The target was an IrrE N-terminal-like domain-containing protein from Clostridium.

Target sequence, which may be one domain of the protein: MEILEKIYKIIEEEGIIVEEVKFKYYYMDGIYFKVPGLSPTIGIRKSISNNSKRLVSTLAEELGHHFTSYGDLTAECFVYSEKIQRSKQERIARKWATEFIMPYDKLIKAIKKGCRSIDDLSDYFIVTPAFVLDRFYFLRLERPNLNIEGISYSINQSIYYDKENVHYER

Starting minibinder: MKILTMEIYAGGSKYIVAFDAEAEEPDDFDVITYDPYGNISERHYTAEDSGDPDFPFLKQTLEIFLRNYRKELAQ

Modelled complex:
Amino acid sequence: MEILEKIYKIIEEEGIIVEEVKFKYYYMDGIYFKVPGLSPTIGIRKSISNNSKRLVSTLAEELGHHFTSYGDLTAECFVYSEKIQRSKQERIARKWATEFIMPYDKLIKAIKKGCRSIDDLSDYFIVTPAFVLDRFYFLRLERPNLNIEGISYSINQSIYYDKENVHYER
Amino acid sequence: MKILTMEIYAGGSKYIVAFDAEAEEPDDFDVITYDPYGNISERHYTAEDSGDPDFPFLKQTLEIFLRNYRKELAQ
């Protein structure tokens, strides 16, 4: 489990506590919380601990919250994010997470190795299909003329559906 | 009495919680909530607020923190 080992190494290096939690009344897979000056905590829903795709996706997202609050983006992001923070905080963390797990060079390699669908990429990167859709959403914003041979049709259909049209039957 | 402030990121919301780290139970605290749509709300919770859907979740999060915090202080 190479990517999961990498994630836990980062968690250890950052001094983050990981707790398995039996969430009551909430249907979420993870939380991130901190008291300034003390170790932060990632809480993971106990039921996903044996689901590699949900676990990797969730840990990456919570690391996204950690690094978008403290990392290299902090100084630049604080000035800009104070103007727009309330509407974009979750999106910023998800962008970090999807770029961390599915960087462009590895994504291109996966497609050249034969990944053709969202589900192929979900299996290849060990993430949920929703995580893959998020990656392509952010990738399309950065590279609007992107056309990756082999999966461009399937990805374009997903991106088009998410972007402007909520349903085909308007 | 020792008042600490916690930041919580969960479910697309951000919570800023002020609480007494020396209280026997973390069932009395102040919360500022930033929801995914940019709305801000403030609320004071007590043990009488168990019917509010955020109270059990916030209390549980404080309990997780306090267990680790108190364990380290006992060292």

All structures and outcomes described here were computed, and none was measured in an experiment.

## Design 1: N68→H

N68, on the binder's helix, rested against the target's I17 and hydrogen-bonded to its E19. According to the prediction, N68→H made the binder no better or worse at holding the target. Histidine kept both interactions and also leaned on E19, so it probably did much the same job. The starting sequence remained the working design, the base for each new mutation until something outperformed it.

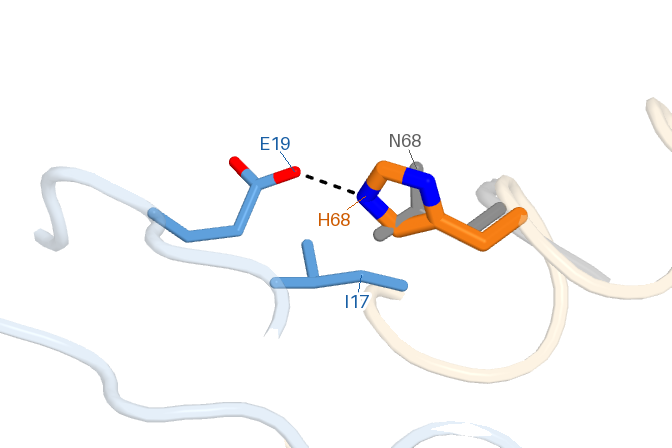
N68→H beside target I17 and E19, with the old side chain in gray, the new one in orange and target residues in blue. In every panel, a dashed line is a polar contact in that particular model; a bond that most other predictions lack is treated as absent in the text.

## Design 2: I40→V

I40, on the binder's fourth strand, had no lasting contact with the target. Compared with the working design, I40→V produced equivalent predicted binding. Valine made no lasting contact either, so the shorter side chain apparently had little to lose.

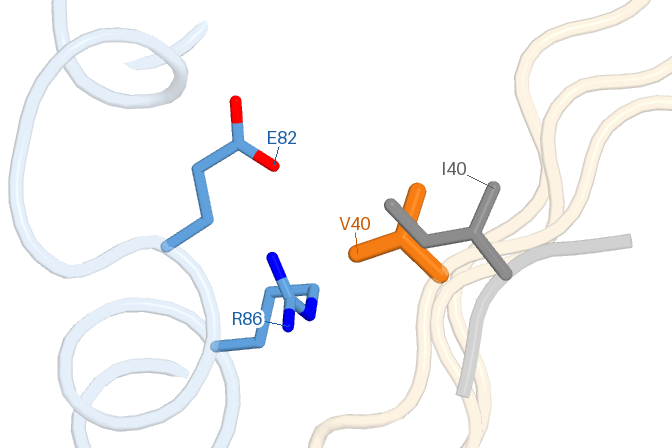
I40→V, shown with target E82 and R86.

## Design 3: I64→M

The mutation I64→M changed a binder helix residue that lay against target E19, V21 and F33. The computed outcome for binding was no change. Methionine let go of E19 but stayed on V21 and F33, suggesting that this hydrophobic patch could accept a flexible side chain as readily as a branched one.

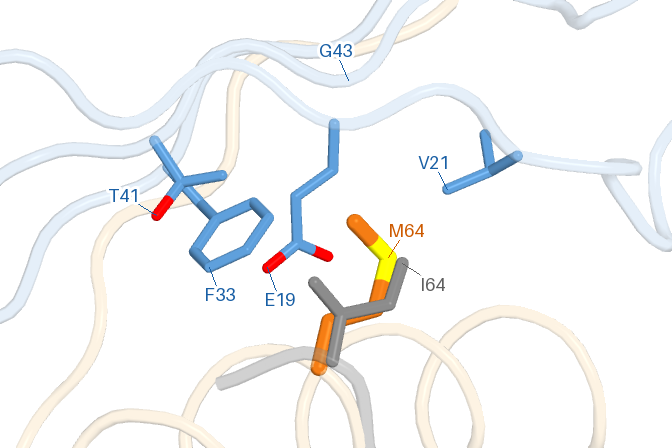
I64→M with target E19, V21, F33, T41 and G43.

## Design 4: P53→D

P53 sat early in the binder's helix, without a steady partner on the target. P53→D left the binder's predicted hold about where it had been. The new residue formed a hydrogen bond to target Y25, though this backbone interaction brought no evident advantage.

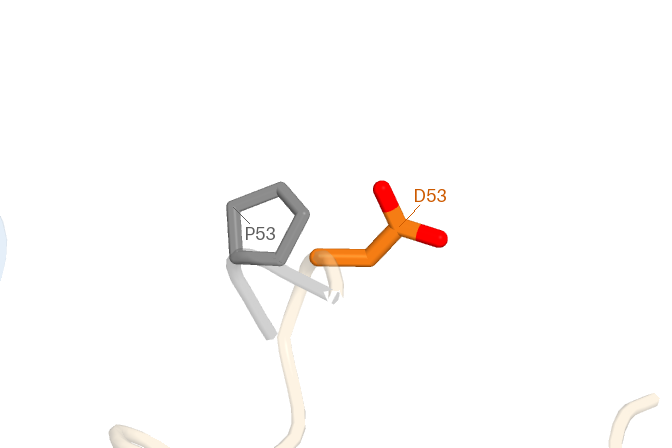
P53→D, with the old binder laid over the new pose and no target residue near enough to draw.

## Design 5: Y15→F

Y15, on the binder's second strand, did not consistently touch the target. Y15→F gave modelled binding equivalent to the working design's. Phenylalanine grazed target Y26, and binder F57 picked up target F23. The tyrosine hydroxyl seemed dispensable.

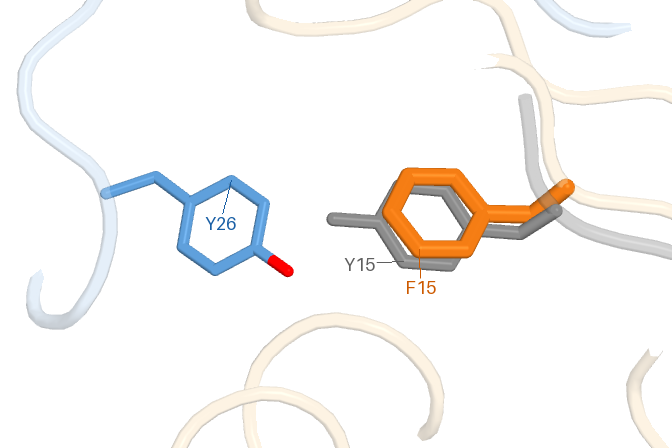
Y15→F near target Y26.

## Design 6: I40→Y

I40→Y put a large aromatic ring on the binder's fourth strand, where isoleucine had no regular target contact. The predicted result was no change in binding. Despite its longer reach, tyrosine found no stable partner either.

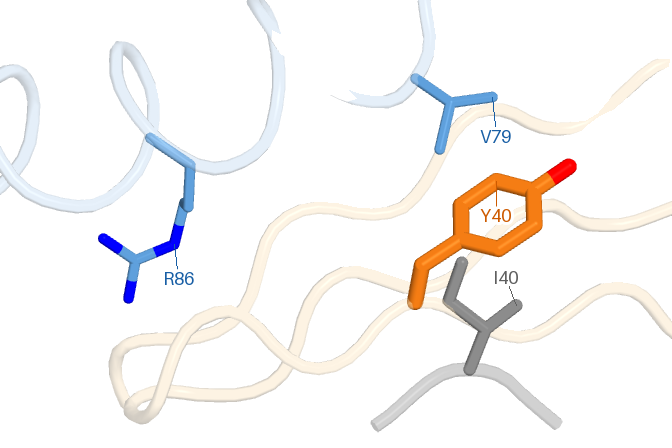
I40→Y, shown with target V79 and R86.

## Design 7: A10→M

A10, on the binder's first strand, nestled against target M28 and I31. According to the prediction, A10→M made the binder worse at holding the target.

Methionine still touched both residues, but F57 on the binder's helix lost its contact with target M28. A likely reading is that alanine left room for strand and helix to share this patch, whereas the longer side chain crowded its neighbor. The working design kept alanine.

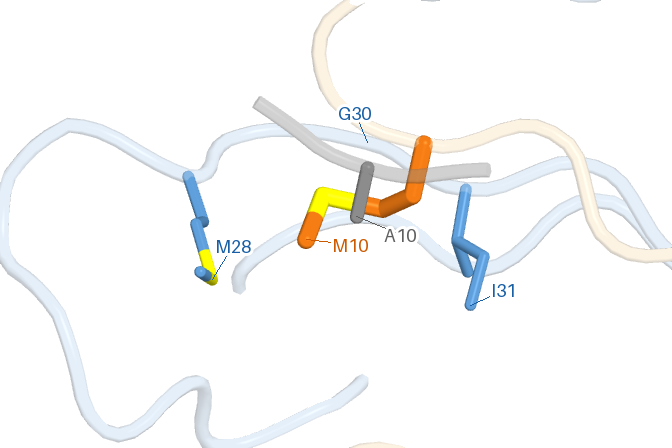
A10→M beside target M28, G30 and I31.

## Design 8: D54→M

D54, near the start of the binder's helix, had no persistent target contact. Set against the working design, D54→M produced similar computed binding. Methionine only brushed target Y26, probably too lightly for a hydrophobic side chain to pay off.

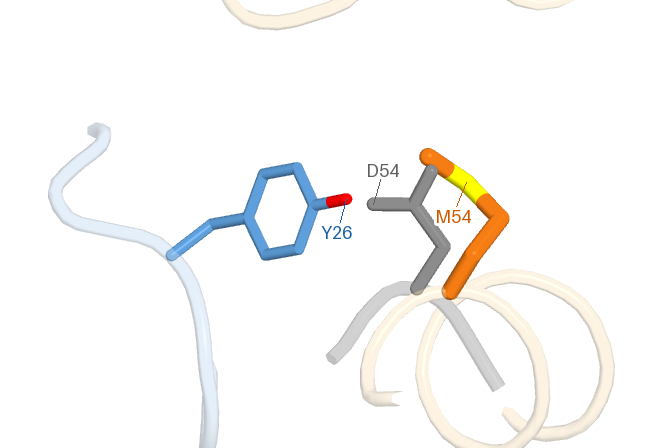
D54→M near target Y26.

## Design 9: L4→I

On the binder's first strand, L4→I reshaped a side chain that rested on target V35. The expected effect on binding was negligible.

Isoleucine stayed on V35 while other contacts shifted. Binder A10 and F57 both left target M28, A10 met target Y26, and binder G11 made a backbone hydrogen bond to Y26. Binder Y34 also hydrogen-bonded to target E82. These gains and losses may have cancelled out.

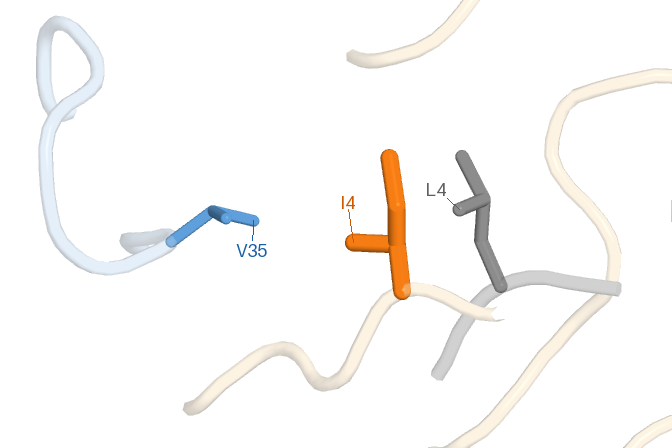
L4→I beside target V35.

## Design 10: D54→E

D54→E lengthened the binder's unpartnered aspartate while keeping its negative charge. In the prediction, the binder held the target neither better nor worse. Glutamate skimmed target Y26, much as methionine had, and binder Y34 settled against target E82. Extra reach at position 54 seemed to offer little, whether charged or hydrophobic.

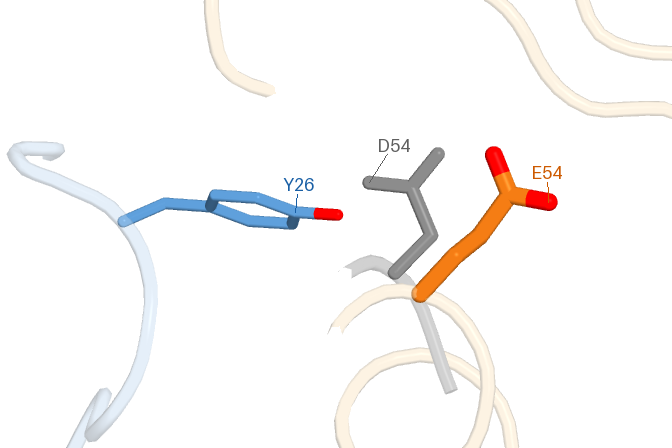
D54→E near target Y26.

## Design 11: K14→Y

K14, on the binder's second strand, made no sustained contact with the target. Compared with the working design, K14→Y produced tighter predicted binding.

Tyrosine lay against target R86, which binder Y34 already touched, and elsewhere binder F19 met target V35. Lysine and arginine are both positive, so the mutation plausibly removed a repulsion while giving the arginine a neutral surface to rest on. This became the working design.

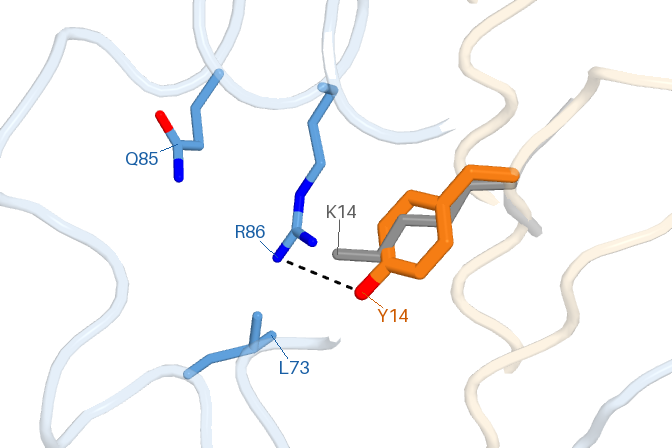
K14→Y with target L73, Q85 and R86.

## Design 12: Y9→W

Y9→W enlarged a ring on the binder's first strand. The tyrosine had paired backbone to backbone with target Y32 and pressed against Y32, H65, S69 and Q89. The modelled outcome for binding was no change.

Tryptophan preserved the pairing and traded target Q89 for K34. Binder I8 also reached target I31, and binder D54 hydrogen-bonded to target Y25. Either ring appeared to cover this surface adequately.

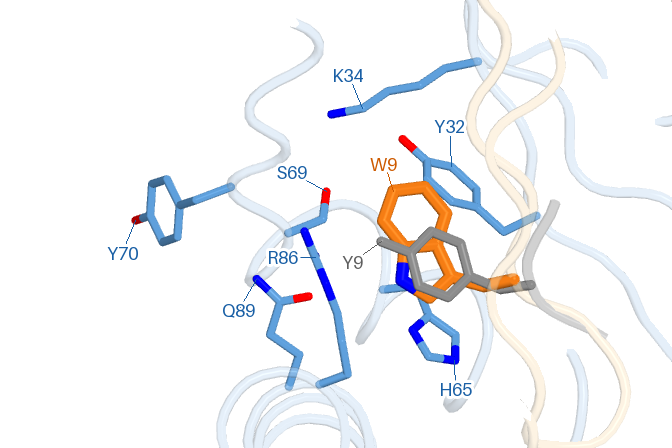
Y9→W among target residues including Y32, K34, H65, S69 and Q89.

## Design 13: Y15→N

In the working design, binder Y15 made only glancing contact with target Y26. Y15→N was predicted to leave the binder's grip much the same. Asparagine had no steady partner, and binder I64 slipped off target V21, while binder M6, I8 and F57 gained target K34, I31 and F23, respectively. Position 15 apparently did not need a ring.

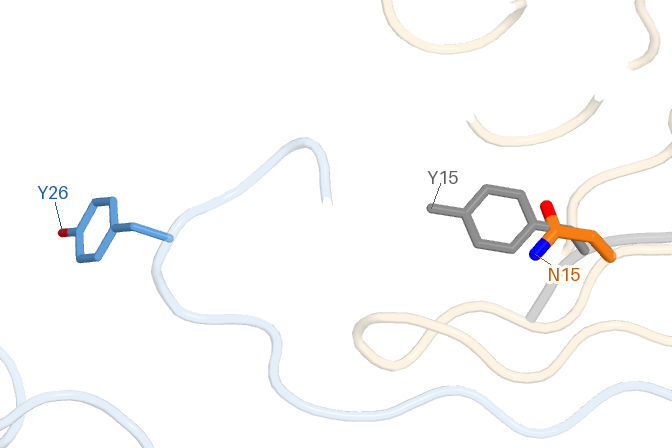
Y15→N, shown with target Y26.

## Design 14: P56→Q

P56, in the binder's helix, leaned on target Y25. Relative to the working design, P56→Q gave equivalent computed binding. Glutamine leaned on the same tyrosine, suggesting that the contact did not depend on proline's rigid shape.

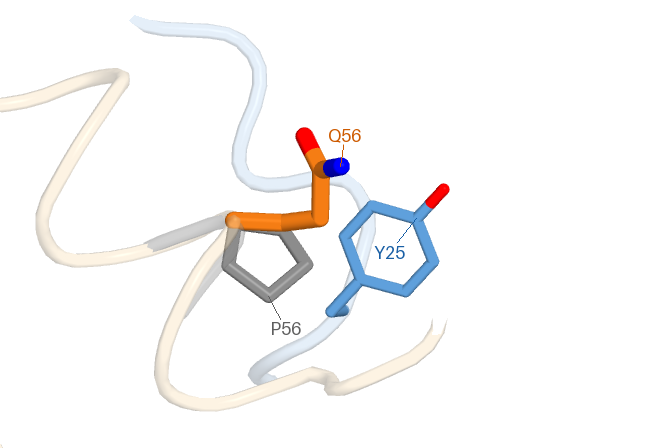
P56→Q beside target Y25.

## Design 15: G38→W

G38→W added a bulky side chain to the binder's fourth strand, where glycine had scarcely reached target K83. The predicted outcome was unchanged binding.

Tryptophan lay against target K83 and S87, with a backbone hydrogen bond to K83. Binder I8 also met target I31, and binder P53 and D54 engaged target Y25. The contacts do not explain why this broader interface brought no benefit.

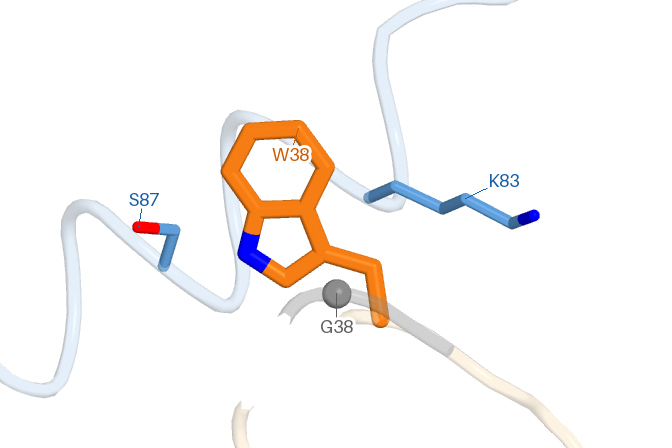
G38→W beside target K83 and S87.

## Design 16: Y14→Q

The binder's recently added Y14 rested on target R86. According to the prediction, Y14→Q made the binder no better or worse at holding on.

Glutamine both lay along R86 and hydrogen-bonded to it, while binder F19 lost target V35. The earlier gain therefore probably owed more to having a neutral partner for R86 than to the aromatic ring or the F19 contact. Tyrosine stayed in the working design.

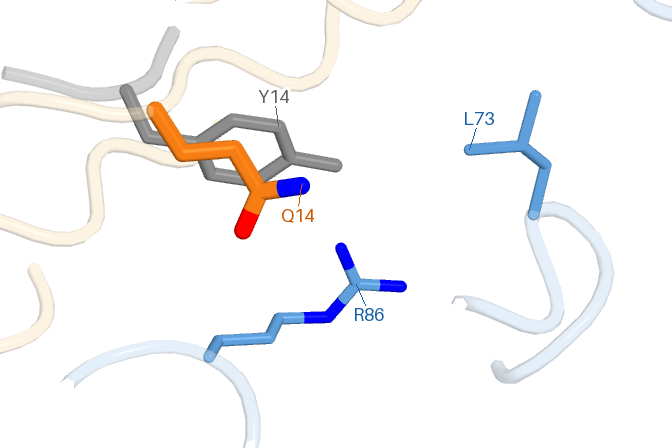
Y14→Q with target L73 and R86.

## Design 17: I40→L

Binder I40 still lacked a regular partner on the target. I40→L produced modelled binding on a par with the working design's. Like valine and tyrosine, leucine made no lasting contact, so the position seemed permissive. Elsewhere, binder I8 gained target I31, binder P53 and D54 engaged target Y25, and binder F19 left target V35.

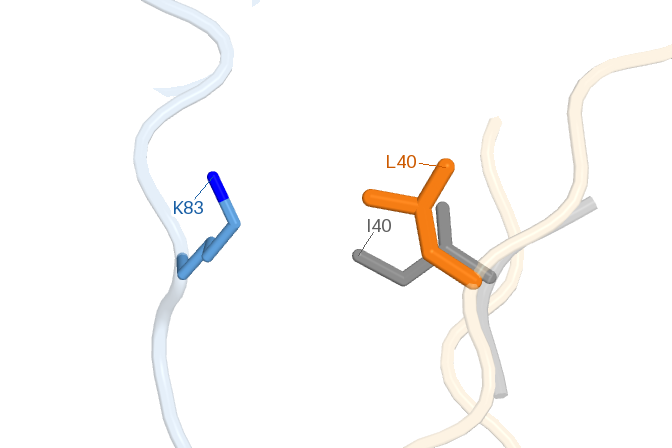
I40→L, shown with target K83.

## Design 18: A18→R

A18→R placed a long, positive side chain on the binder's second strand, where alanine had no steady contact with the target. The predicted outcome for binding was an improvement, and the mutation was carried forward.

Arginine had no steady target contact either. Binder I8 gained target I31, binder P53 rested on target Y25, and binder D54 made a backbone hydrogen bond to Y25. However, those interactions had also appeared in designs 15 and 17 without a benefit, so they do not explain the result alone. An indirect effect on the binder's fold or overall charge is possible.

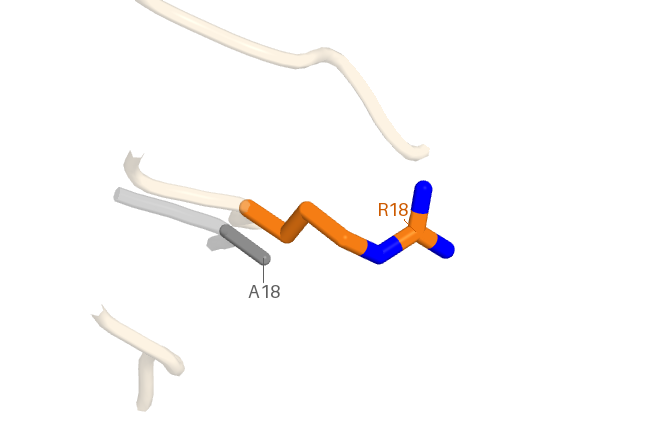
A18→R, with no target residue near enough to draw.

## The resulting binder

The best design overall combined K14→Y/A18→R. Its predicted binding was far better than the starting design's, and its interface was modelled with confidence.

Final sequence: MKILTMEIYAGGSYYIVRFDAEAEEPDDFDVITYDPYGNISERHYTAEDSGDPDFPFLKQTLEIFLRNYRKELAQ

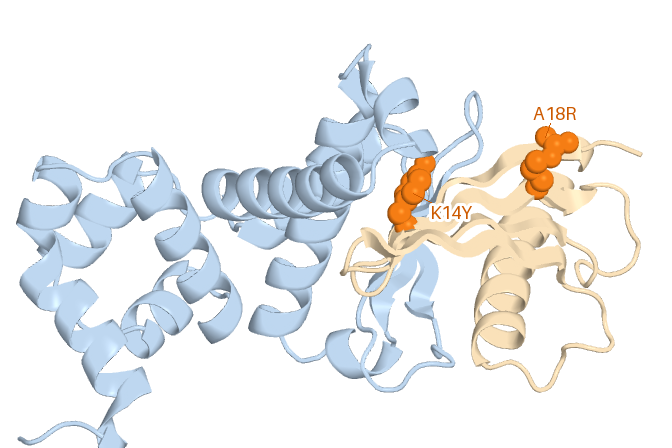
The whole final complex, with the target in pale blue, the binder in pale orange and the side chains from K14→Y/A18→R as orange spheres.

## What this target wants

The predictions favored a binder whose first strand paired with a target strand, through backbone hydrogen bonds from binder E7 and Y9 to target K34 and Y32. Around that pairing, hydrophobic binder residues L4, M6, I8 and A10, together with F57, T61, I64, F65 and Y69 on the helix, covered target V21, M28, I31, F33, V35 and L38. Many of these positions were never varied, so their importance is inferred from the structure. Similar side chains were tolerated at several: isoleucine at 4, tryptophan at 9 and methionine at 64.

Polar contacts bordered this core. Binder Q60 hydrogen-bonded to the backbone of target K22, and the start of the helix met target K24 and Y25. Target E19 took a salt bridge from binder R67 and a hydrogen bond from N68, where histidine served equally well.

For tighter binding, the predictions favored a neutral side chain at binder position 14 that could lie against target R86, either tyrosine or glutamine, and arginine at 18, for reasons that remained unclear. They were indifferent to the substitutions tried at 15, 38, 40, 53, 54 and 56, even when contacts were added. They argued against lysine at 14, near the target's positive charge, and against extra bulk at 10, where small alanine fared better than methionine.